# Designing an antibody against Immunity protein 22

The target is Immunity protein 22 from Janthinobacterium. The site considered here combines strands, helices and loops, and the binder is an antibody Fv.

Target sequence: MAGSQSIVHVFACSGRFASWEALQAFLAPTYTADGDAVPSAFFLETGLTQYEPACLESAMLAAPAPLAQLLDGVSYGDSWLARAGADADAQGVLADTSVCVFAPNQLAHPQRSSLHYVGSYAYVIA

Starting design: VH: QVQLQESGPGLVKPSQTLSLTCSFSGFSFYGNYIKIGWIRQPSGKGLEWLAYITGSGSTVYNPSLKSRLTISKDTSKNQVSLKITSVTAADTAVYFCARIAPILFHYWGQGTLVTVSS VL: DIQMTQSTSSLSASVGDRVTITCRASQRIDDALAWYQQKPGKAVKLLIYYASNLASGVPSRFSGSGSGTDYTLTISSLQQEDFATYFCQQLYSTPWTFGQGTKLEIK

A model of the two together, with the target as the first chain:
């Protein structure tokens, strides 16, 4: 996609996923024996129109924390982490799980997610 | 600041196992999908991606080399390691580690030369 | 696998020249292409991402263009520090692959 926007969509939740495997099962598509993709619950609820697994970053902590702690070390975070953290704090978010969806992945309806949608943020690649 | 630094043996004899270490700093590498990977460059040739490992421990290998590669991490030491078994002269290269980010390899180490020679 | 081809392995130019380096993918890659600069003994430096976006801190004399299978890196007015090797890379699908590089040398 020529001229694609560098936008990350940020989601958070608490107490929802018992394990890393449960989180990945919610996020990632599965495949039939014939190789056909079966959309994940996240894909269906957000209207994910392109899935590149390398462009989806998630994290889990043992206990809820401010979102900025979950996002420590996130890709391109110098340009957007502080804004996402401030928004999450203003929204009263304490989370044990974060999901970040980077370009070129596209979400038609991020606000329809069963995860809390913190917002979307332009990022800069330095 | 994100930094990565490779270390390796310099010289390895044919048929032995090549072991490389990437020491990193400036980010958390546990319980997340952050990727650290290995790339090599034979002299006068192009770059070849070898493998990556995530903060959660998931691994992905270049299929052309998968049977000979093992990538692993030691989170307490902020290190990622690569082993290549049964090396030949074709494995002589500069080896880089890199943090892989959406749509690019964002941060690279300076590289370490490994020569496979009798 | 997607093959990335840089048809020119070495290019000679003078300071002030306009330089164009090309890269071709064996299939469409939807602009999932990066350009890198490599100098001996230095970490590889990102120049361009998504085919045409300039990475932060990269001089504006660098630009990227192209789509589909054909991509171009342009240096509008070559500087002394730009003599290096330049690689393209696709991140459309694994295995992620690189062009063989174009070495830019002083004429």
């Amino acid at each position: 996609m020529a001229g694609s926007q560098s936008i990350v969509h940020v989601f958070a939740c608490s107490g929802r996923f018992a394990s890393w495997e449960a989180l990945q099962a919610f996020l990632a598509p599965t495949y039939t024996a014939d190789g056909d993709a079966v959309p994940s619950a996240f894909f269906l609820e957000t209207g994910l129109t392109q899935y590149e697994p390398a462009c989806l970053e998630s994290a889990m902590l043992a206990a809820p924390a401010p979102l900025a702690q979950l996002l420590d070390g996130v890709s391109y975070g110098d340009s957007w982490l502080a804004r996402a953290g401030a928004d999450a704090d203003a929204q009263g978010v304490l989370a044990d799980t974060s999901v970040c969806v980077f370009a070129p992945n596209q979400l038609a309806h991020p606000q329809r997610s069963s995860l809390h949608y913190v917002g979307s943020y332009a990022y800069v690649i330095a | 600041q994100v930094q990565l630094q490779e270390s390796g043996p310099g010289l390895v004899k044919p048929s032995q196992t090549l072991s490389l270490t990437c020491s990193f700093s400036g980010f958390s590498f546990y319980g997340n999908y952050i990727k650290i990977g290995w790339i090599r460059q034979p002299s006068g040739k192009g770059l070849e991606w070898l493998a990556y490992i995530t903060g959660s421990g998931s691994t992905v290998y270049n299929p052309s080399l998968k049977s000979r590669l093992t990538i692993s991490k030691d989170t307490s030491k902020n290190q990622v390691s690569l082993k290549i078994t049964s090396v030949t002269a074709a494995d002589t290269a500069v080896y880089f580690c890199a943090r892989i980010a959406p749509i690019l390899f964002h941060y690279w180490g300076q590289g370490t030369l490994v020569t496979v020679s009798s | 696998d997607i093959q990335m081809t840089q048809s020119t392995s070495s290019l000679s130019a003078s300071v002030g020249d306009r330089v164009t380096i090309t890269c071709r993918a064996s299939q469409r890659i939807d602009d999932a292409l990066a350009w890198y600069q490599q100098k001996p003994g230095k970490a590889v430096k990102l120049l361009i991402y998504y085919a045409s976006n300039l990475a932060s801190g990269v001089p504006s004399r660098f630009s990227g263009s192209g789509s589909g299978t054909d991509y171009t890196l342009t240096i509008s007015s070559l500087q002394q520090e730009d003599f290096a090797t330049y690689f393209c890379q696709q991140l459309y699908s694994t295995p992620w692959t690189f062009g063989q590089g174009t070495k830019l040398e002083i004429k």

None of these antibodies has been made or tested; all structures and binding effects are predictions. Numbering is sequential along each chain. Each trial alters the parent, the best design so far.

## The light-chain loops and CDR-H1

Problem 1. The starting design has no reliably modelled pose, so the contacts of light-chain Ala32 are unknown. Is the light-chain Ala32Tyr variant predicted to bind worse?

Solution. No, better, and it becomes the parent. Tyr32 rests against target Pro104. Aromatic rings pair well with proline, which may help settle the complex.

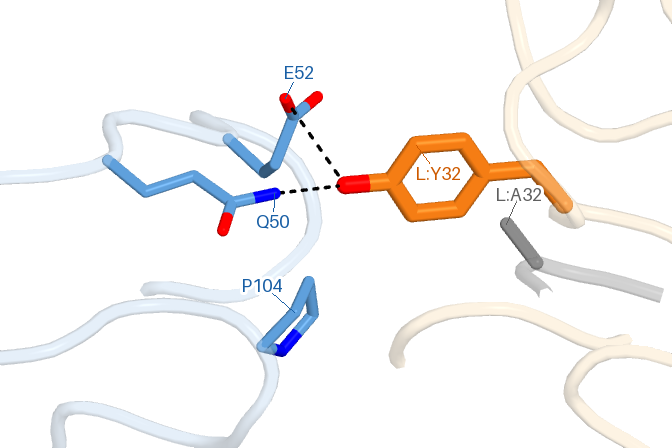
Light-chain Ala32Tyr is shown with the old side chain gray, the new one orange, and target Gln50, Glu52 and Pro104 blue. Here and below, any dashes link polar atoms that lie close in one sampled model; some don't hold up in repeat predictions, and the text doesn't count them.

Problem 2. Heavy-chain Ile34 lies against target Gly73, and light-chain Asn53 grazes target Ala2, Gly3 and Ser4. Does predicted binding rise after heavy-chain Ile34Met/light-chain Asn53Arg?

Solution. No, it falls sharply, and the parent stays. No dependable pose remains to show which change is responsible.

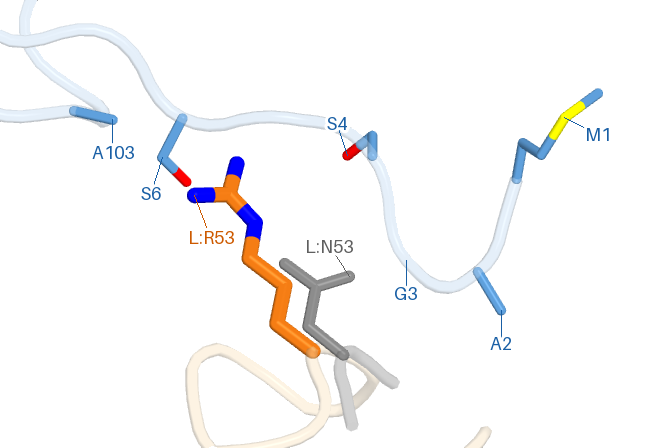
Light-chain Asn53Arg is overlaid on the parent's pose near target Ala2, Gly3 and Ser4.

Problem 3. Heavy-chain Ser28 has no consistent contact with the target. What does Ser28Met do to predicted binding?

Solution. It weakens binding greatly and is dropped. The pose becomes uncertain, for reasons the contacts do not explain.

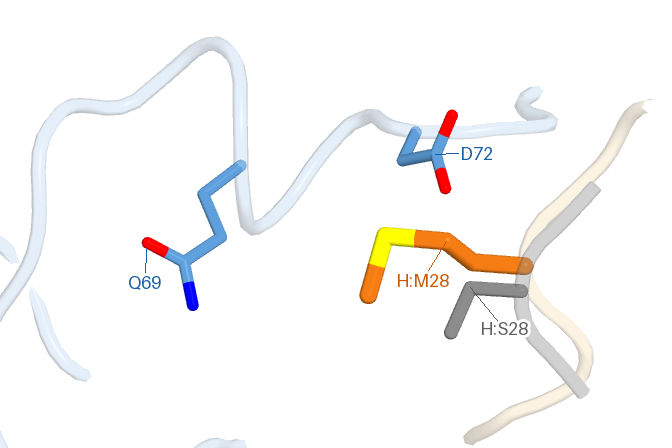
Heavy-chain Ser28Met is overlaid on the parent's pose near target Gln69 and Asp72.

Problem 4. Light-chain Tyr32 meets target Pro104, while light-chain Asn53 skims the target's N-terminus. Is light-chain Tyr32Val/Asn53Ser expected to bind more tightly than the parent?

Solution. No, about as tightly, so the parent stays. Val32 still meets target Pro104, Ser53 has no lasting contact, and heavy-chain Ser56 gains a hydrogen bond to target Trp20. A nonpolar side chain without a ring may be enough to cover the proline.

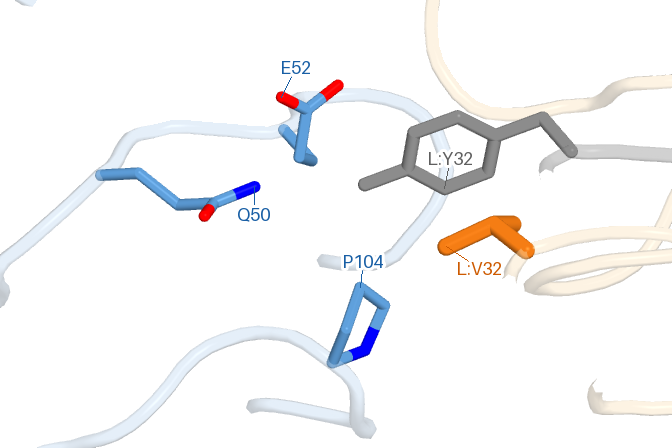
Light-chain Tyr32Val appears with target Gln50, Glu52 and Pro104.

## CDR-H3 and the light-chain flank

Problem 5. Heavy-chain Pro102 nestles among target Cys55, Glu57, Ser75, Tyr76 and Phe102, its backbone hydrogen-bonding to Tyr76. Heavy-chain Ile103 brushes target Cys55, Tyr76, Ala103 and Pro104. Is heavy-chain Pro102Tyr/Ile103Trp predicted to bind worse?

Solution. Yes, far worse, and both changes are dropped. No clear pose emerges. Two large rings probably crowd this recess, though neither is tested alone.

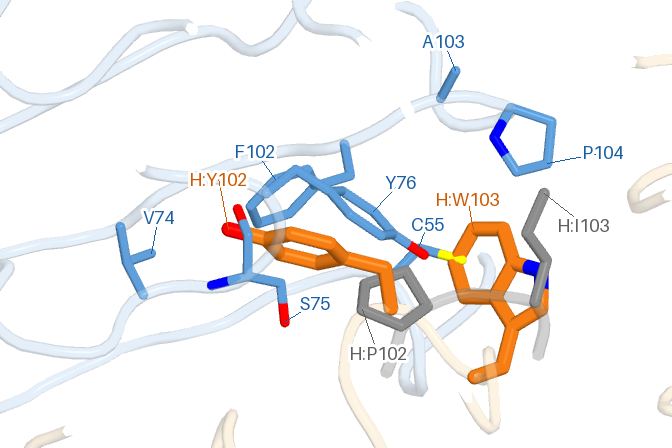
Heavy-chain Pro102Tyr/Ile103Trp is overlaid on the parent's pose near target Cys55, Tyr76 and Phe102.

Problem 6. Light-chain Tyr32 covers target Pro104, and light-chain Tyr50 has no regular target partner. Does computed binding rise after light-chain Tyr32Arg/Tyr50Ile?

Solution. No, it falls steeply, and the parent stays. The pose is unresolved. Charged arginine may suit the proline less than tyrosine or valine does, but Tyr50Ile could also be responsible.

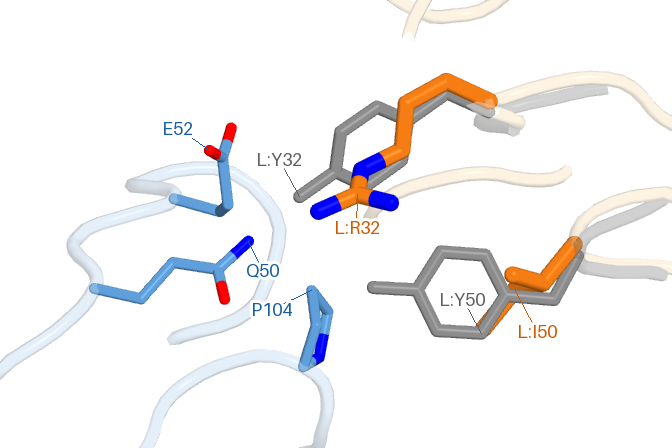
Light-chain Tyr32Arg/Tyr50Ile is overlaid on the parent's pose near target Gln50, Glu52 and Pro104.

Problem 7. Heavy-chain Pro102 occupies the recess by target Cys55, Tyr76 and Phe102, and light-chain framework residue Tyr49 touches target Ile125. What does heavy-chain Pro102Val/light-chain Tyr49Phe do to predicted binding?

Solution. It strengthens binding greatly, and both changes carry forward. Val102 keeps those three contacts, its backbone now hydrogen-bonding to target Glu57 and Ser75. Phe49 stays on target Ile125, joined by light-chain Tyr50. Heavy-chain Tyr30 reaches target Ala59, and the backbone of heavy-chain Ala101 bonds to target Tyr76. Valine has the backbone NH that proline lacks, a plausible advantage here, although the two changes are not separated.

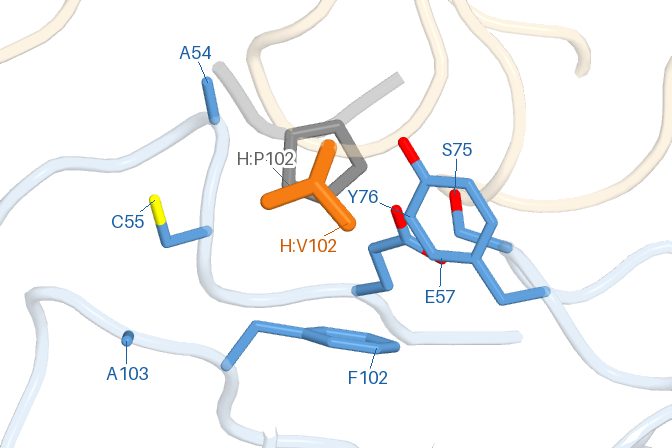
Heavy-chain Pro102Val appears with target Cys55, Glu57, Ser75, Tyr76 and Phe102.

## CDR-H1, CDR-H2 and their light-chain counterparts

Problem 8. Heavy-chain Tyr33 lies between target residues 57–59 and 71–74, hydrogen-bonding to target Ser98 and the Leu70 backbone. Light-chain Asp31 grazes target Gly3. Is heavy-chain Tyr33Phe/light-chain Asp31Asn expected to bind more tightly than the parent?

Solution. No, much less tightly, and it is discarded. The pose is no longer reliable. Phenylalanine lacks the hydroxyl needed for those bonds, a likely cost, though losing the aspartate's charge may also matter.

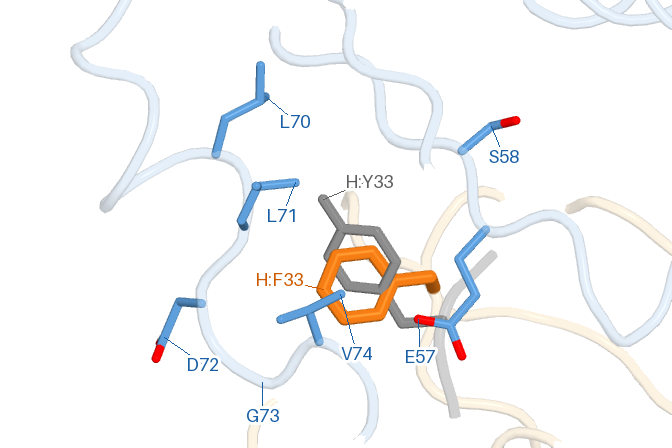
Heavy-chain Tyr33Phe appears with target Glu57, Leu70, Leu71 and Val74.

Problem 9. Heavy-chain Tyr52 lightly touches target Pro53 and Ala54, as light-chain Asp31 does target Gly3. Is heavy-chain Tyr52Phe/light-chain Asp31Gly predicted to bind worse?

Solution. Yes, far worse, so the parent stays. The model finds no convincing pose. Such faint contacts do not account for so large a loss.

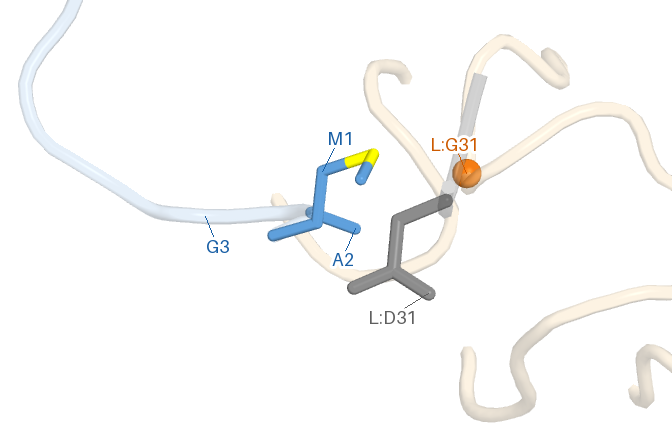
Light-chain Asp31Gly appears with target Met1, Ala2 and Gly3.

Problem 10. Heavy-chain Tyr33 bonds to target Leu70 and Ser98, while heavy-chain Thr54 makes no persistent target contact. Does modelled binding rise after heavy-chain Tyr33Phe/Thr54Asp?

Solution. No, it falls sharply, and neither change is kept. The pose is again uncertain. A second loss involving Tyr33Phe points toward the hydroxyl, but the added negative charge could contribute.

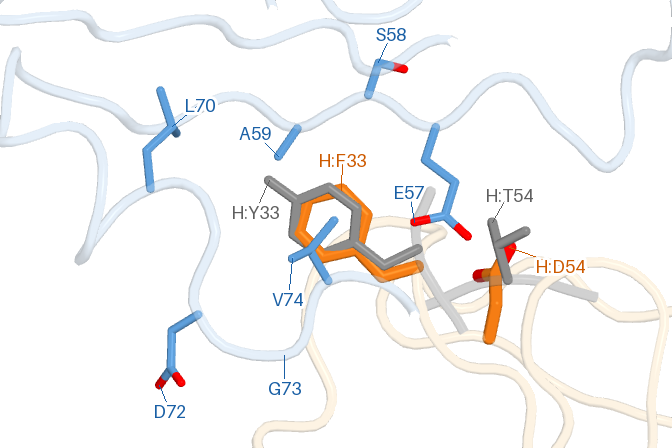
Heavy-chain Tyr33Phe/Thr54Asp appears with target Glu57, Ala59, Leu70 and Asp72.

Problem 11. Heavy-chain Asn32 touches target Trp20 and shares a backbone-to-backbone hydrogen bond with target Ser58. Light-chain Phe49 rests on target Ile125. What does heavy-chain Asn32Phe/light-chain Phe49Val do to predicted binding?

Solution. It strengthens binding, giving a new parent. Phe32 loses the backbone bond but covers target Trp20, Ala59 and Met60, while Val49 retains target Ile125. Light-chain Tyr32 adds target Ala103, and light-chain Tyr92 touches and hydrogen-bonds to target Gln50, though heavy-chain Tyr30 leaves target Ala59. Broader nonpolar contact may help, but neither change can be credited alone.

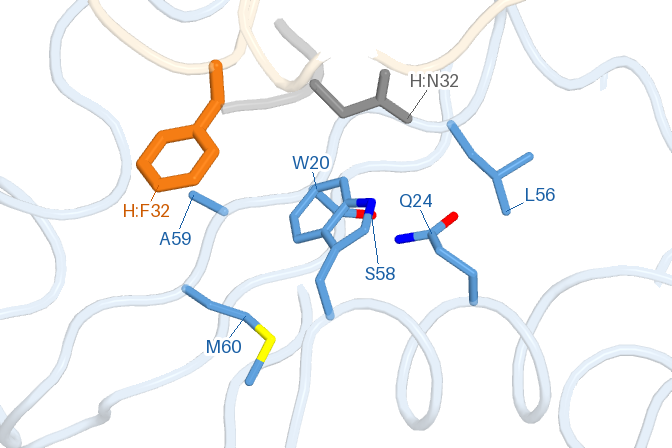
Heavy-chain Asn32Phe appears with target Trp20, Ser58, Ala59 and Met60.

Problem 12. Heavy-chain Tyr33 sits between target residues 57–59 and 71–74, bonding to the target's Leu70 backbone. Light-chain Tyr32 covers target Ala103 and Pro104. Is heavy-chain Tyr33Trp/light-chain Tyr32Ala expected to bind more tightly than the parent?

Solution. No, less tightly, so the parent stays. Trp33 keeps most of the packing but bonds to the backbone of target Gly73 instead, and Ala32 scarcely reaches target Pro104. Heavy-chain Ile103 gains target Cys55, while heavy-chain Tyr52 loses a hydrogen bond to target Ala54. Either the shifted bonds or the uncovered proline could explain the decline.

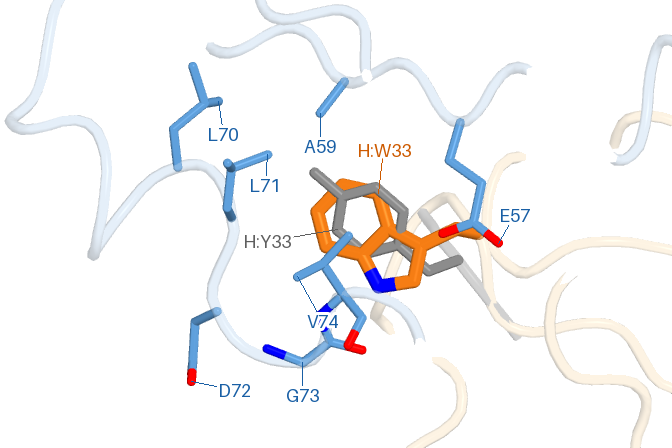
Heavy-chain Tyr33Trp appears with target Glu57, Leu70, Leu71 and Gly73.

Problem 13. Heavy-chain Tyr30 now has no stable target contact, and heavy-chain Phe32 lies across target Trp20, Ala59 and Met60. Is heavy-chain Tyr30Trp/Phe32Asn predicted to bind worse?

Solution. No, better, and both changes carry forward. Trp30 spans target Ala59, Leu61 and Leu70 and hydrogen-bonds to the target's Asp72 backbone. Asn32 touches target Trp20 and regains its backbone bond to target Ser58. Light-chain Tyr92 and Thr94 lose bonds to target Gln50 and Glu52, respectively. The broad indole plausibly supplies the nonpolar cover that the phenylalanine gave, leaving asparagine to pair with the strand.

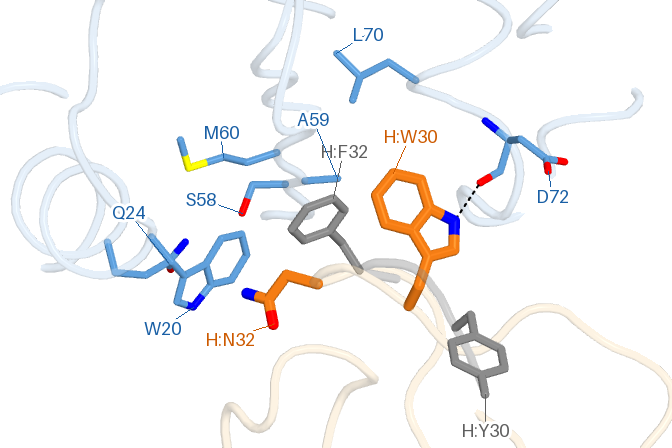
Heavy-chain Tyr30Trp/Phe32Asn appears with target Trp20, Ser58, Ala59, Leu70 and Asp72, the earlier binder overlaid on the new pose.

## The light-chain rim and the heavy-chain loops

Problem 14. Light-chain Ser56 touches target Ala126, and light-chain Tyr92 skims target Gln50 and Glu52. Does computed binding rise after light-chain Ser56Arg/Tyr92Lys?

Solution. No, it stays roughly flat, and the parent is retained. Arg56 finds no lasting partner, and Lys92 only brushes target Gln50, Glu52 and Pro104, forming no salt bridge. These positions seem to contribute little.

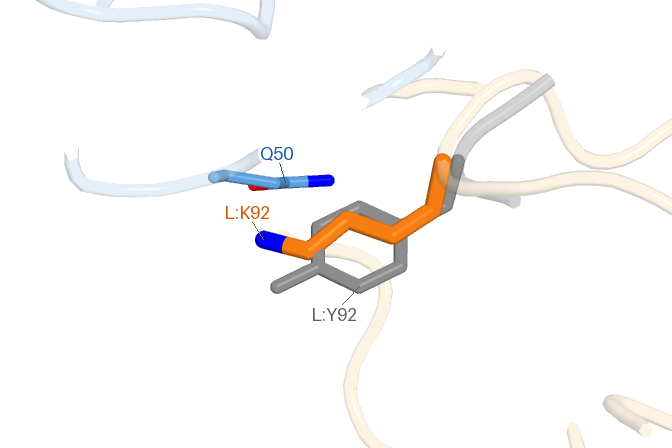
Light-chain Tyr92Lys appears with target Gln50.

Problem 15. Heavy-chain Tyr33 contacts target Glu57, Ser58, Ala59, Leu71, Gly73 and Val74, and bonds to target Leu70 and Ser98. What does Tyr33Gln do to predicted binding?

Solution. It weakens binding greatly and is dropped. Gln33 retains only target Glu57, and heavy-chain Trp30 loses target Leu61. This single change isolates the tyrosine's importance: flexible, polar glutamine apparently cannot fill the ring's space or reproduce its bonds.

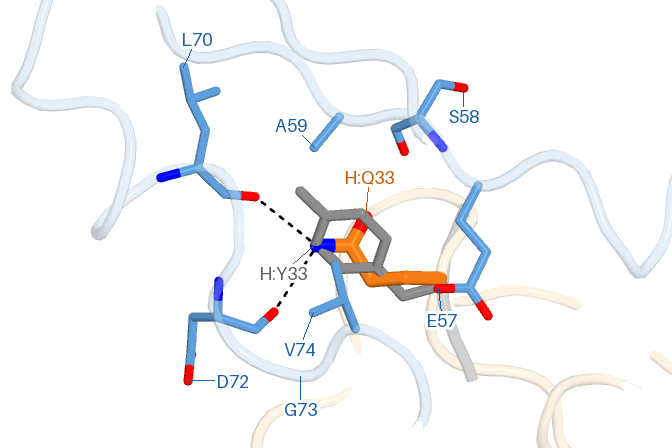
Heavy-chain Tyr33Gln appears with target Glu57, Ala59, Leu70 and Val74.

Problem 16. Heavy-chain Trp30 covers target Ala59, Leu61 and Leu70, while heavy-chain Val102 meets target Cys55, Tyr76 and Phe102. Is heavy-chain Trp30Tyr/Val102Ala expected to bind more tightly than the parent?

Solution. No, much less tightly, so the parent stays. Of those packing partners, Tyr30 keeps only Ala59 and Ala102 only Tyr76. Both still form hydrogen bonds, Tyr30 to target Leu70 and Asp72, and Ala102 to target Glu57 and Ser75. Nearby contacts shift, and heavy-chain His106 loses its bond to target Tyr76. Hydrogen bonds probably cannot make up for the nonpolar surface lost across the pair.

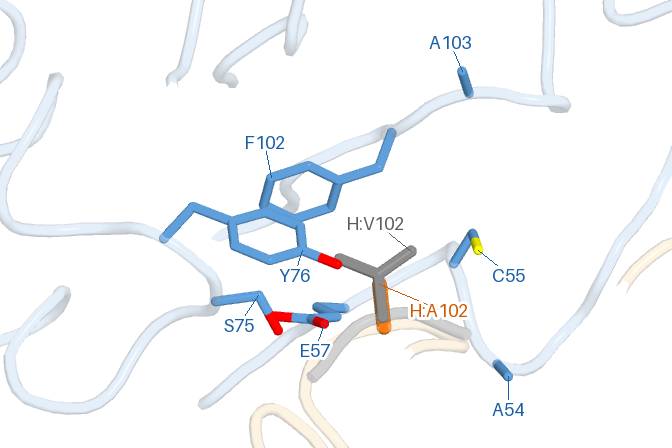
Heavy-chain Val102Ala appears with target Cys55, Ser75, Tyr76 and Phe102.

Problem 17. Heavy-chain Tyr33 bonds to target Leu70 and Ser98, and heavy-chain Val102 sits against target Cys55, Tyr76 and Phe102. Is heavy-chain Tyr33Phe/Val102Ile predicted to bind worse?

Solution. Yes, worse, and neither change is kept. Phe33 preserves the ring's packing but loses both hydrogen bonds, while Ile102 adds packing against target Ser75 and Tyr123. The missing hydroxyl is the likelier cause, since every Tyr33Phe variant declines, though isoleucine's own effect is unknown.

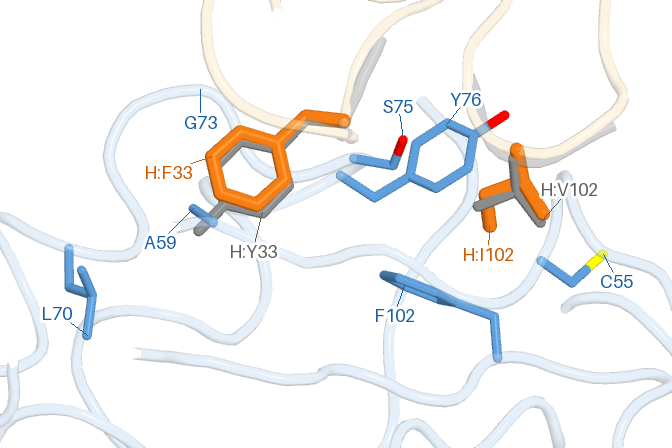
Heavy-chain Tyr33Phe/Val102Ile appears with target Cys55, Ala59, Leu70, Tyr76 and Phe102.

## The whole interface

The best design comes from trial 13 and is predicted to bind far better than the start, with a confidently modelled interface. It carries heavy-chain Tyr30Trp/Pro102Val and light-chain Ala32Tyr/Tyr49Val.

Final design: VH: QVQLQESGPGLVKPSQTLSLTCSFSGFSFWGNYIKIGWIRQPSGKGLEWLAYITGSGSTVYNPSLKSRLTISKDTSKNQVSLKITSVTAADTAVYFCARIAVILFHYWGQGTLVTVSS VL: DIQMTQSTSSLSASVGDRVTITCRASQRIDDYLAWYQQKPGKAVKLLIVYASNLASGVPSRFSGSGSGTDYTLTISSLQQEDFATYFCQQLYSTPWTFGQGTKLEIK

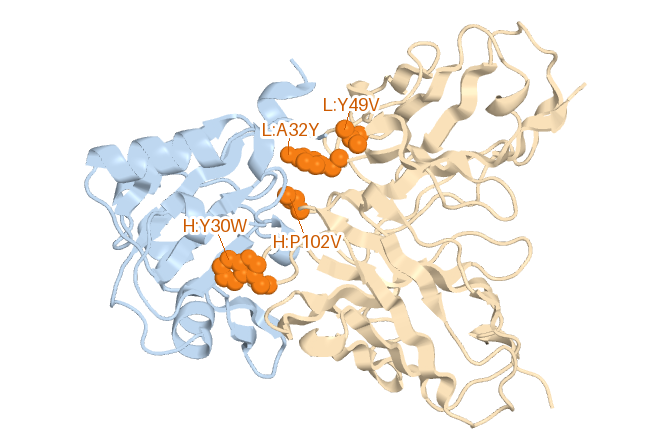
The final complex shows the target in pale blue and the binder in pale orange, with side chains that differ from the start as orange spheres.

The predictions favor an interface led by the heavy chain. Its position 33 wants tyrosine, with a ring to fit between the target's strand and loop and a hydroxyl to reach target Leu70 and Ser98. Paired changes support heavy-chain Trp30 over the target's leucine patch, heavy-chain Asn32 beside target Ser58, and a medium-sized nonpolar residue with a free backbone NH, such as valine, at heavy-chain 102. Heavy-chain Lys35 forms a salt bridge with target Glu57, and heavy-chain Ala101 and His106 bond to target Tyr76, though no trial varies them.

On the light chain, the predictions favor tyrosine or valine at 32 against target Pro104 and a nonpolar residue at 49 against target Ile125, while positive charges at 56 and 92 bring no gain. They disfavor replacing heavy-chain Tyr33, putting large rings at both heavy-chain 102 and 103, or shrinking heavy-chain 30 and 102 together. They also warn against treating a position as free because it lacks target contacts, as heavy-chain Ser28Met shows.